User: How does a binder grip an exposed greasy patch while satisfying the charges and bare loop backbone around it? That is the problem at this site on a HIT family protein from Aestuariimicrobium.

Target: MSMEGCIFCRIVKGDVPAREVFRDDTAVAFLDLSPKSPGHTLVVPTTHTENLTSEPAGLALMADAVTTVARTITDRLGASGVTAQINSGAAAGQEVFHLHVHLIPRYQPGQSPRGGPDEMLTQLLGS

Starting minibinder: GLKEKFESILAMAERIIEMIKDGGKKSFSSSELKSIFEYLLIMFRRVVKELAKDDDDDDDEDARLLSRIKKLLEELKKLIKARQ

Folding the sequences together gives this model.
Amino acid sequence: MSMEGCIFCRIVKGDVPAREVFRDDTAVAFLDLSPKSPGHTLVVPTTHTENLTSEPAGLALMADAVTTVARTITDRLGASGVTAQINSGAAAGQEVFHLHVHLIPRYQPGQSPRGGPDEMLTQLLGS
Amino acid sequence: GLKEKFESILAMAERIIEMIKDGGKKSFSSSELKSIFEYLLIMFRRVVKELAKDDDDDDDEDARLLSRIKKLLEELKKLIKARQ
């Protein structure tokens, strides 16, 4: 299900550009525009669901994608850990009402990869 | 860093403006352009909020980056208006 006024639905459809790191039938993952750390990635279900408590259960639908992207971040950016965060509802700080998991890489001092978002995209896409 | 966040917002805004001006197959409805503008504004507000908390000595560079983002957001707003 897609909503015309939803920016993440448009990214899923390919109508709005994003720095995509993963795509399959269940989910699209792309770099956050205001990253908390290098490689901060959003994973969104291809079916529009508003948040964690909405139907259909979007997190369940994309669970494999979330795990795959988190592993890619660890393997290709050298992250020592990944914070997975969901802001469900406006009271929790949700501002875009299409479910998204924040995958926020955590680095030891001196291990943070160099470069801007294009360099992060290149590394995450690999060969 | 704040520079990387500003550059991410700038890059997306620039790409959207180029797509609108290019007139290719990716035409945007008024609703879509409004959603894009609102999303960019949300991201810009997040960076501004971080700037207010970060009492850093690079105030002149921050002002330049803010001015550039505001310019691009105004250009996008004009393009949305021109389609009405």

Advisor: Two binder helices cover the target's nonpolar Ile7, Phe8, Val16, Pro17 and Leu33, with salt bridges to its Arg10 and Glu95 at the rim. All structures and outcomes here come from computation, not experiment.

User: The first candidate swaps binder methionine 12 to tyrosine. Met12 rests against target Leu33.

Advisor: The modelled interaction gets stronger, making this the running best. Tyr12 keeps Leu33, reaches target Pro17 and hydrogen-bonds to its backbone, while binder Ser8 gains a bond to the Leu33 backbone. A ring with a polar tip probably suits this mixed surface.

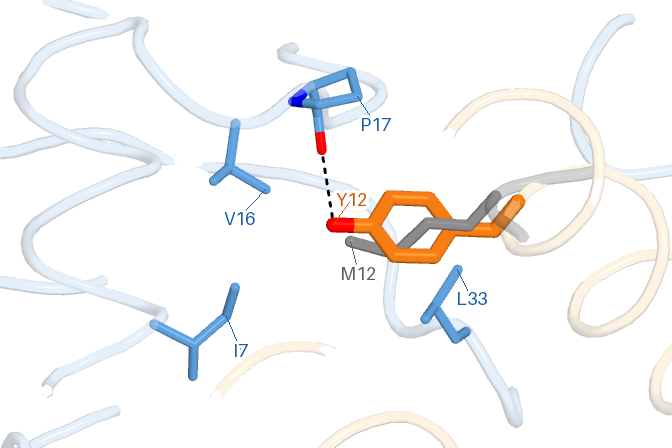
Methionine 12 to tyrosine, with the old side chain gray, the new one orange, and target Ile7, Val16, Pro17 and Leu33 blue. These views use one predicted model apiece and draw its polar contacts as dashes; a bond that most other predictions lack is treated as absent in the text.

User: What about lysine 5 to asparagine? Lys5 touches target Ser34 and Pro35, bonding to the latter's backbone.

Advisor: Predicted affinity is about the same, so Lys5 stays. Asn5 retains the Ser34 contact and the backbone bond, which may be enough here.

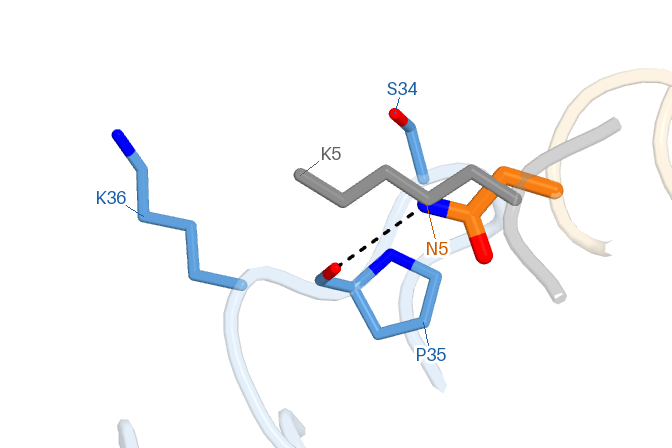
Lysine 5 to asparagine, beside target Ser34, Pro35 and Lys36.

User: And arginine 46 to asparagine, in the second helix? In this model Arg46 only grazes target Asp32, Ser34 and Glu95.

Advisor: The swap is predicted to be harmless, but is not kept. Asn46 skims Glu95, apparently trading one marginal contact for another.

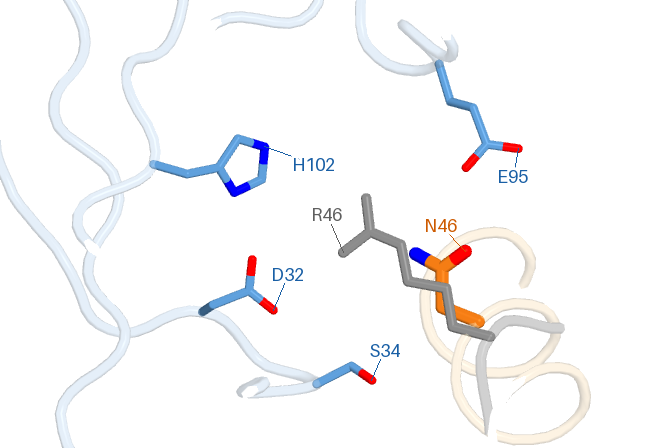
Arginine 46 to asparagine, near target Asp32, Ser34, Glu95 and His102.

User: Serine 31 to glutamate? Ser31 hardly reaches target Glu4 and Gly5.

Advisor: The modelled interaction holds steady, and Ser31 remains. Glu31 only brushes target Glu4 and Arg10, probably too lightly for its charge to matter.

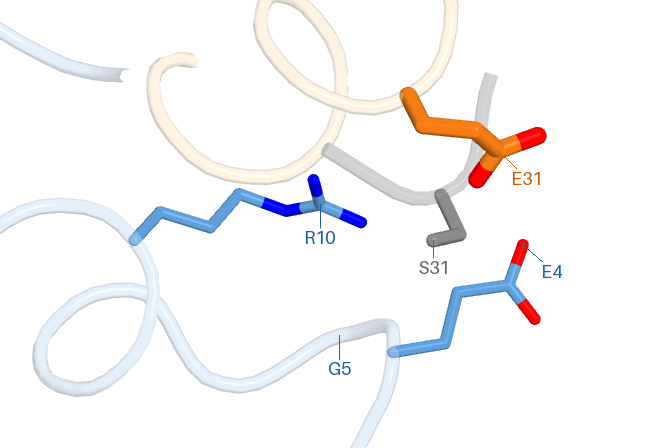
Serine 31 to glutamate, with target Glu4, Gly5 and Arg10.

User: Next is alanine 63 to lysine, in the third helix. Ala63 has no lasting contact with the target.

Advisor: Predicted affinity is higher, and Lys63 joins Tyr12 in the running best. It makes no stable target contact either, although binder Lys26 gains a hydrogen bond to the backbone of target Asp15. The effect may be indirect; the contacts leave its cause unclear.

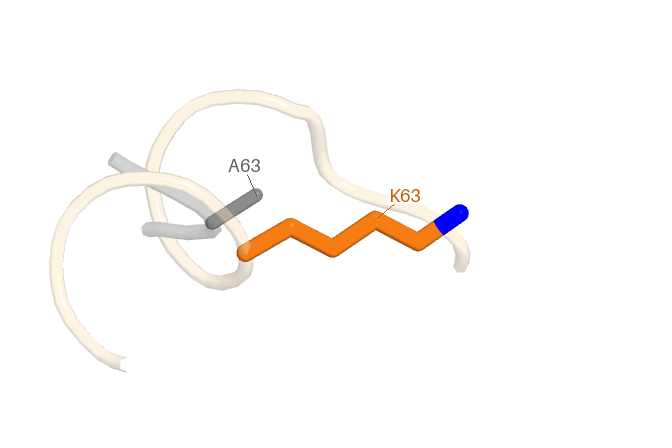
Alanine 63 to lysine, with no target residue close enough to draw.

User: How about isoleucine 9 to lysine? Ile9, in the first helix, just grazes target Leu33.

Advisor: The modelled interaction gets much weaker, so Ile9 stays. The binder can no longer be placed reliably on the target. Perhaps a charge here disrupts nonpolar packing that supports the binding face.

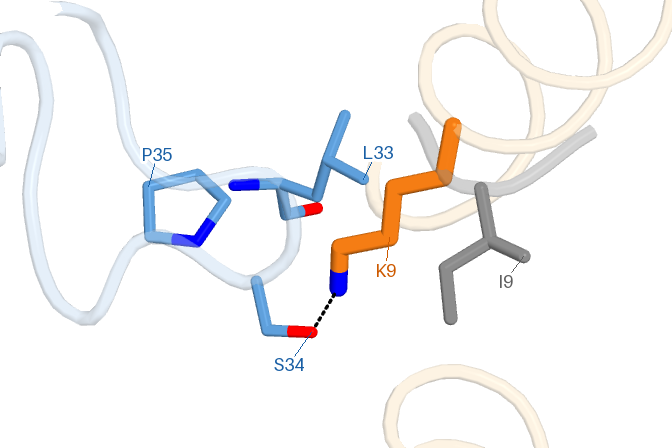
Isoleucine 9 to lysine, near target Leu33, Ser34 and Pro35.

User: Methionine 19 to tyrosine? Met19 lies against target Pro17.

Advisor: This is predicted to be very harmful and is dropped. Tyr19 scarcely meets Pro17, suggesting that a rigid ring cannot settle where flexible methionine does.

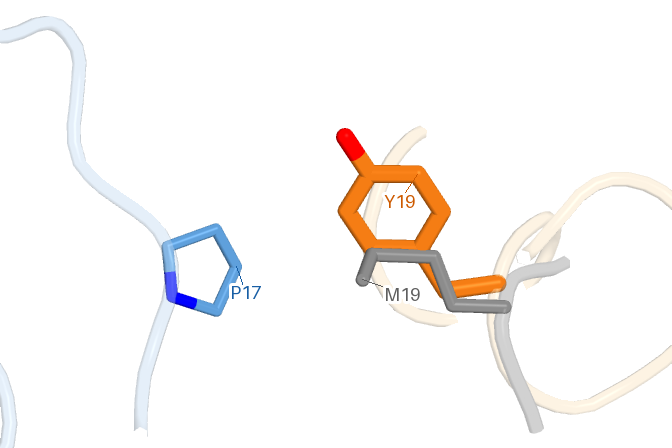
Methionine 19 to tyrosine, beside target Pro17.

User: What does arginine 46 to phenylalanine do? In the running best, Arg46 now forms a salt bridge with target Glu95.

Advisor: Predicted affinity is far lower, and Arg46 is retained. No dependable bound arrangement emerges. Since asparagine is tolerated in the earlier candidate, a bulky nonpolar ring at a polar rim is a likelier cause than lost charge alone.

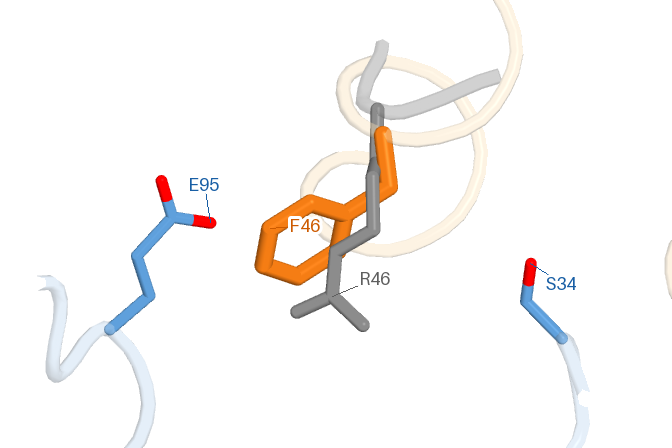
Arginine 46 to phenylalanine, with target Ser34 and Glu95.

User: Glutamate 32 to arginine? Glu32 leans on target Arg10 but sits near the like charge of target Asp15.

Advisor: The modelled interaction gets weaker, so the swap is discarded. Arg32 forms a salt bridge with Asp15, and binder Arg46 gains one with target Asp32. However, binder Tyr12 loses its packing against target Pro17, and binder Lys26 its bond to the Asp15 backbone. Those losses may outweigh the new charge pairs.

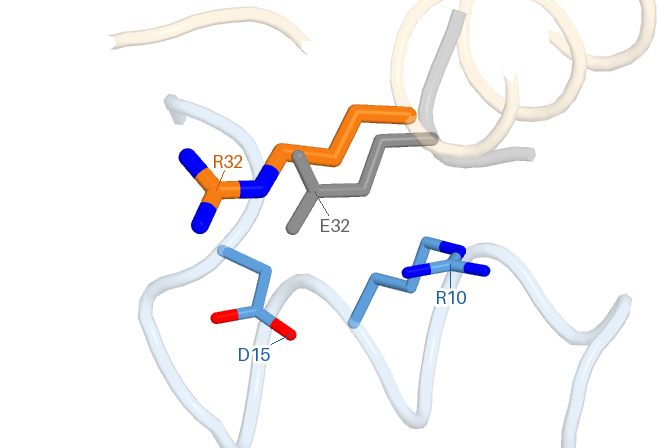
Glutamate 32 to arginine, near target Arg10 and Asp15.

User: And methionine 43 to histidine? Met43, in the second helix, touches target Leu33.

Advisor: The swap is predicted to be helpful and enters the running best. His43 keeps Leu33 and adds both packing and a hydrogen bond with target Ser34. Its polar ring seems suited to the edge of the greasy patch.

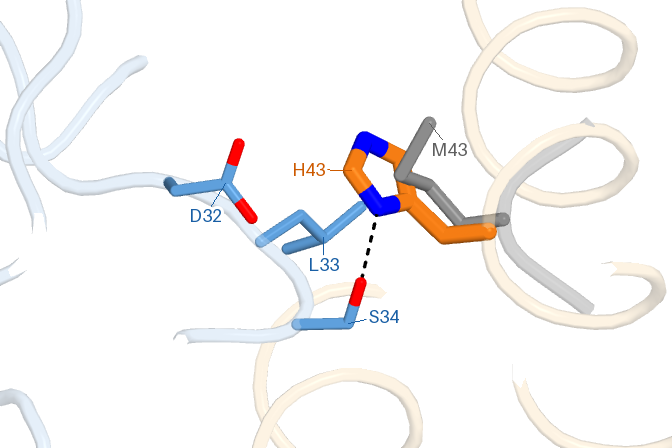
Methionine 43 to histidine, beside target Asp32, Leu33 and Ser34.

User: Serine 8 to asparagine? Ser8 hydrogen-bonds to the backbone of target Leu33.

Advisor: Predicted affinity is lower, so Ser8 stays. Asn8 keeps that bond, adds one to target Arg19 and touches target Leu33 and Pro117, while binder Arg15 meets target Pro17. These added contacts do not explain the decline.

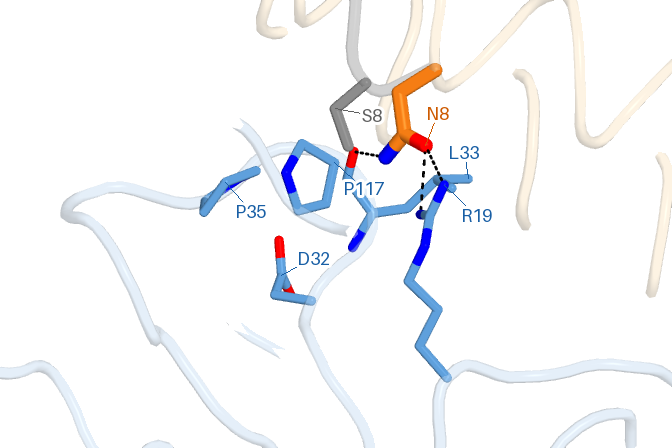
Serine 8 to asparagine, with target Arg19, Leu33 and Pro117.

User: What about lysine 5 to asparagine on the current running best? Lys5 now touches only target Ser34.

Advisor: This time the modelled interaction gets much weaker, and Lys5 is kept. Asn5 still touches Ser34 but lacks its earlier bond to target Pro35. Lys5 lacks it too, so the contacts offer no clear explanation. Tolerance may depend on the background, which now includes binder His43 and Lys63.

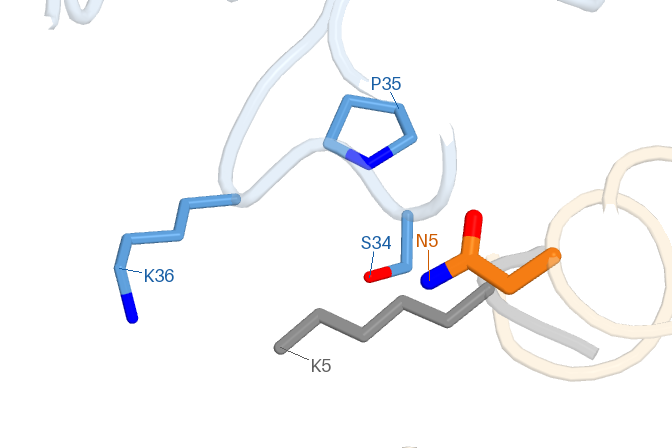
Lysine 5 to asparagine, near target Ser34, Pro35 and Lys36.

User: Aspartate 57 to proline? Asp57 sits in a binder loop without a stable target contact.

Advisor: Predicted affinity is essentially unchanged, and the swap is not adopted. Pro57 also stays off the target, and the loop presumably accommodates its stiffness.

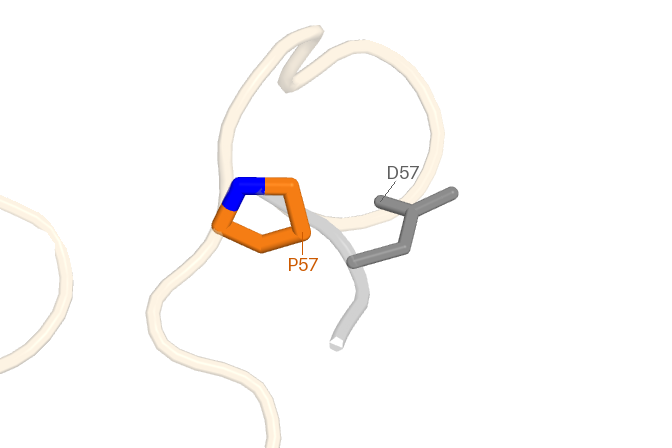
Aspartate 57 to proline, with the old binder laid onto the new pose and no target residue close enough to draw.

User: How does glutamate 32 to threonine fare? Glu32 still lies against target Arg10, near target Asp15.

Advisor: It is predicted to be harmless, leaving the running best as it is. Thr32 touches Arg10 and hydrogen-bonds to it. Given the arginine result, staying with Arg10 may matter more than carrying a negative charge.

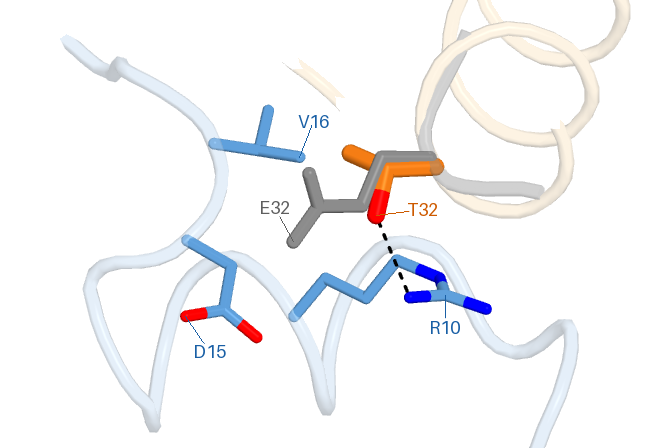
Glutamate 32 to threonine, beside target Arg10, Asp15 and Val16.

User: And serine 31 to glutamate, now that Ser31 hydrogen-bonds to target Arg10?

Advisor: Predicted affinity hardly moves, so Ser31 stays. Glu31 only skims Arg10, and binder Ser35 loses its bond to the backbone of target Gly5. Neither bond appears essential.

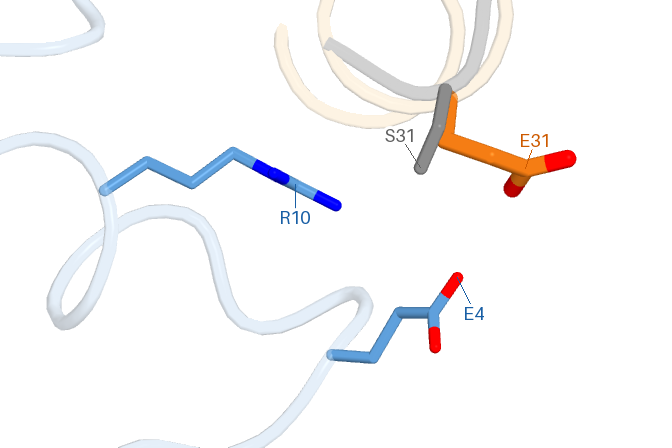
Serine 31 to glutamate, with target Glu4 and Arg10.

User: Serine 35 to threonine? Ser35 touches target Ile7 and bonds to target Arg10 and the Gly5 backbone.

Advisor: The modelled interaction is about as strong, and Ser35 remains. Thr35 loses the Gly5 bond but keeps the other contacts and adds packing against Arg10, which may compensate.

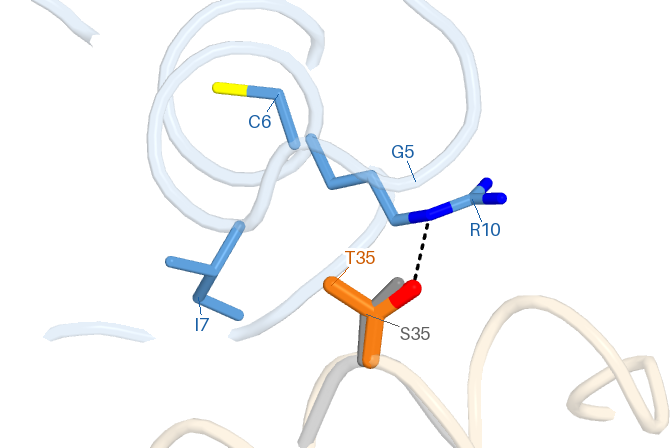
Serine 35 to threonine, near target Gly5, Cys6, Ile7 and Arg10.

User: Which design is best overall?

Advisor: The one combining methionine 12 to tyrosine, alanine 63 to lysine and methionine 43 to histidine. Its predicted affinity is far higher than the starting binder's, and its interface is modelled with confidence.

Final binder: GLKEKFESILAYAERIIEMIKDGGKKSFSSSELKSIFEYLLIHFRRVVKELAKDDDDDDDEDKRLLSRIKKLLEELKKLIKARQ

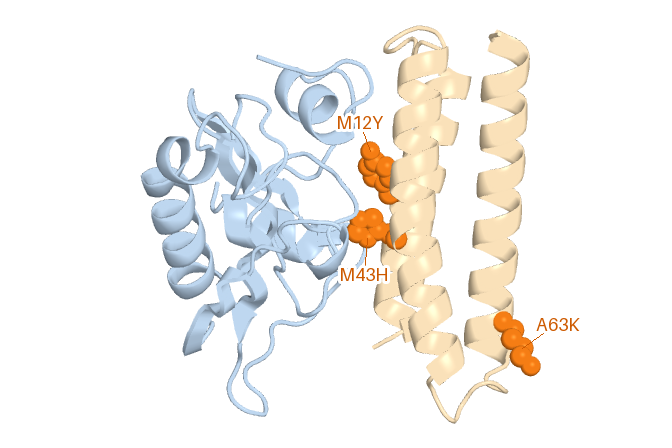
The final complex, with the target pale blue, the binder pale orange and side chains that differ from the start as orange spheres.

User: So what does this target want from a binder?

Advisor: The predictions favor a nonpolar center bordered by rings that both pack and hydrogen-bond: binder Tyr12 at target Pro17 and Leu33, and binder His43 at target Leu33 and Ser34. Binder Tyr39 covers target Ile7, Phe8 and Leu33, while binder Ile16, Phe28 and Ile36 cover target Val16 and Pro17, though no swap tests those four positions.

Elsewhere on the binder, they favor nonpolar Ile9, flexible Met19, small Ser8, and lysines at 5 and, away from the interface, 63. Position 32 suits glutamate or threonine beside target Arg10, and 46 suits a polar side chain near target Glu95, while 31 and 35 allow some variation. They argue against lysine at 9, tyrosine at 19, phenylalanine at 46, arginine at 32, and asparagine at 8 or, in the final background, at 5.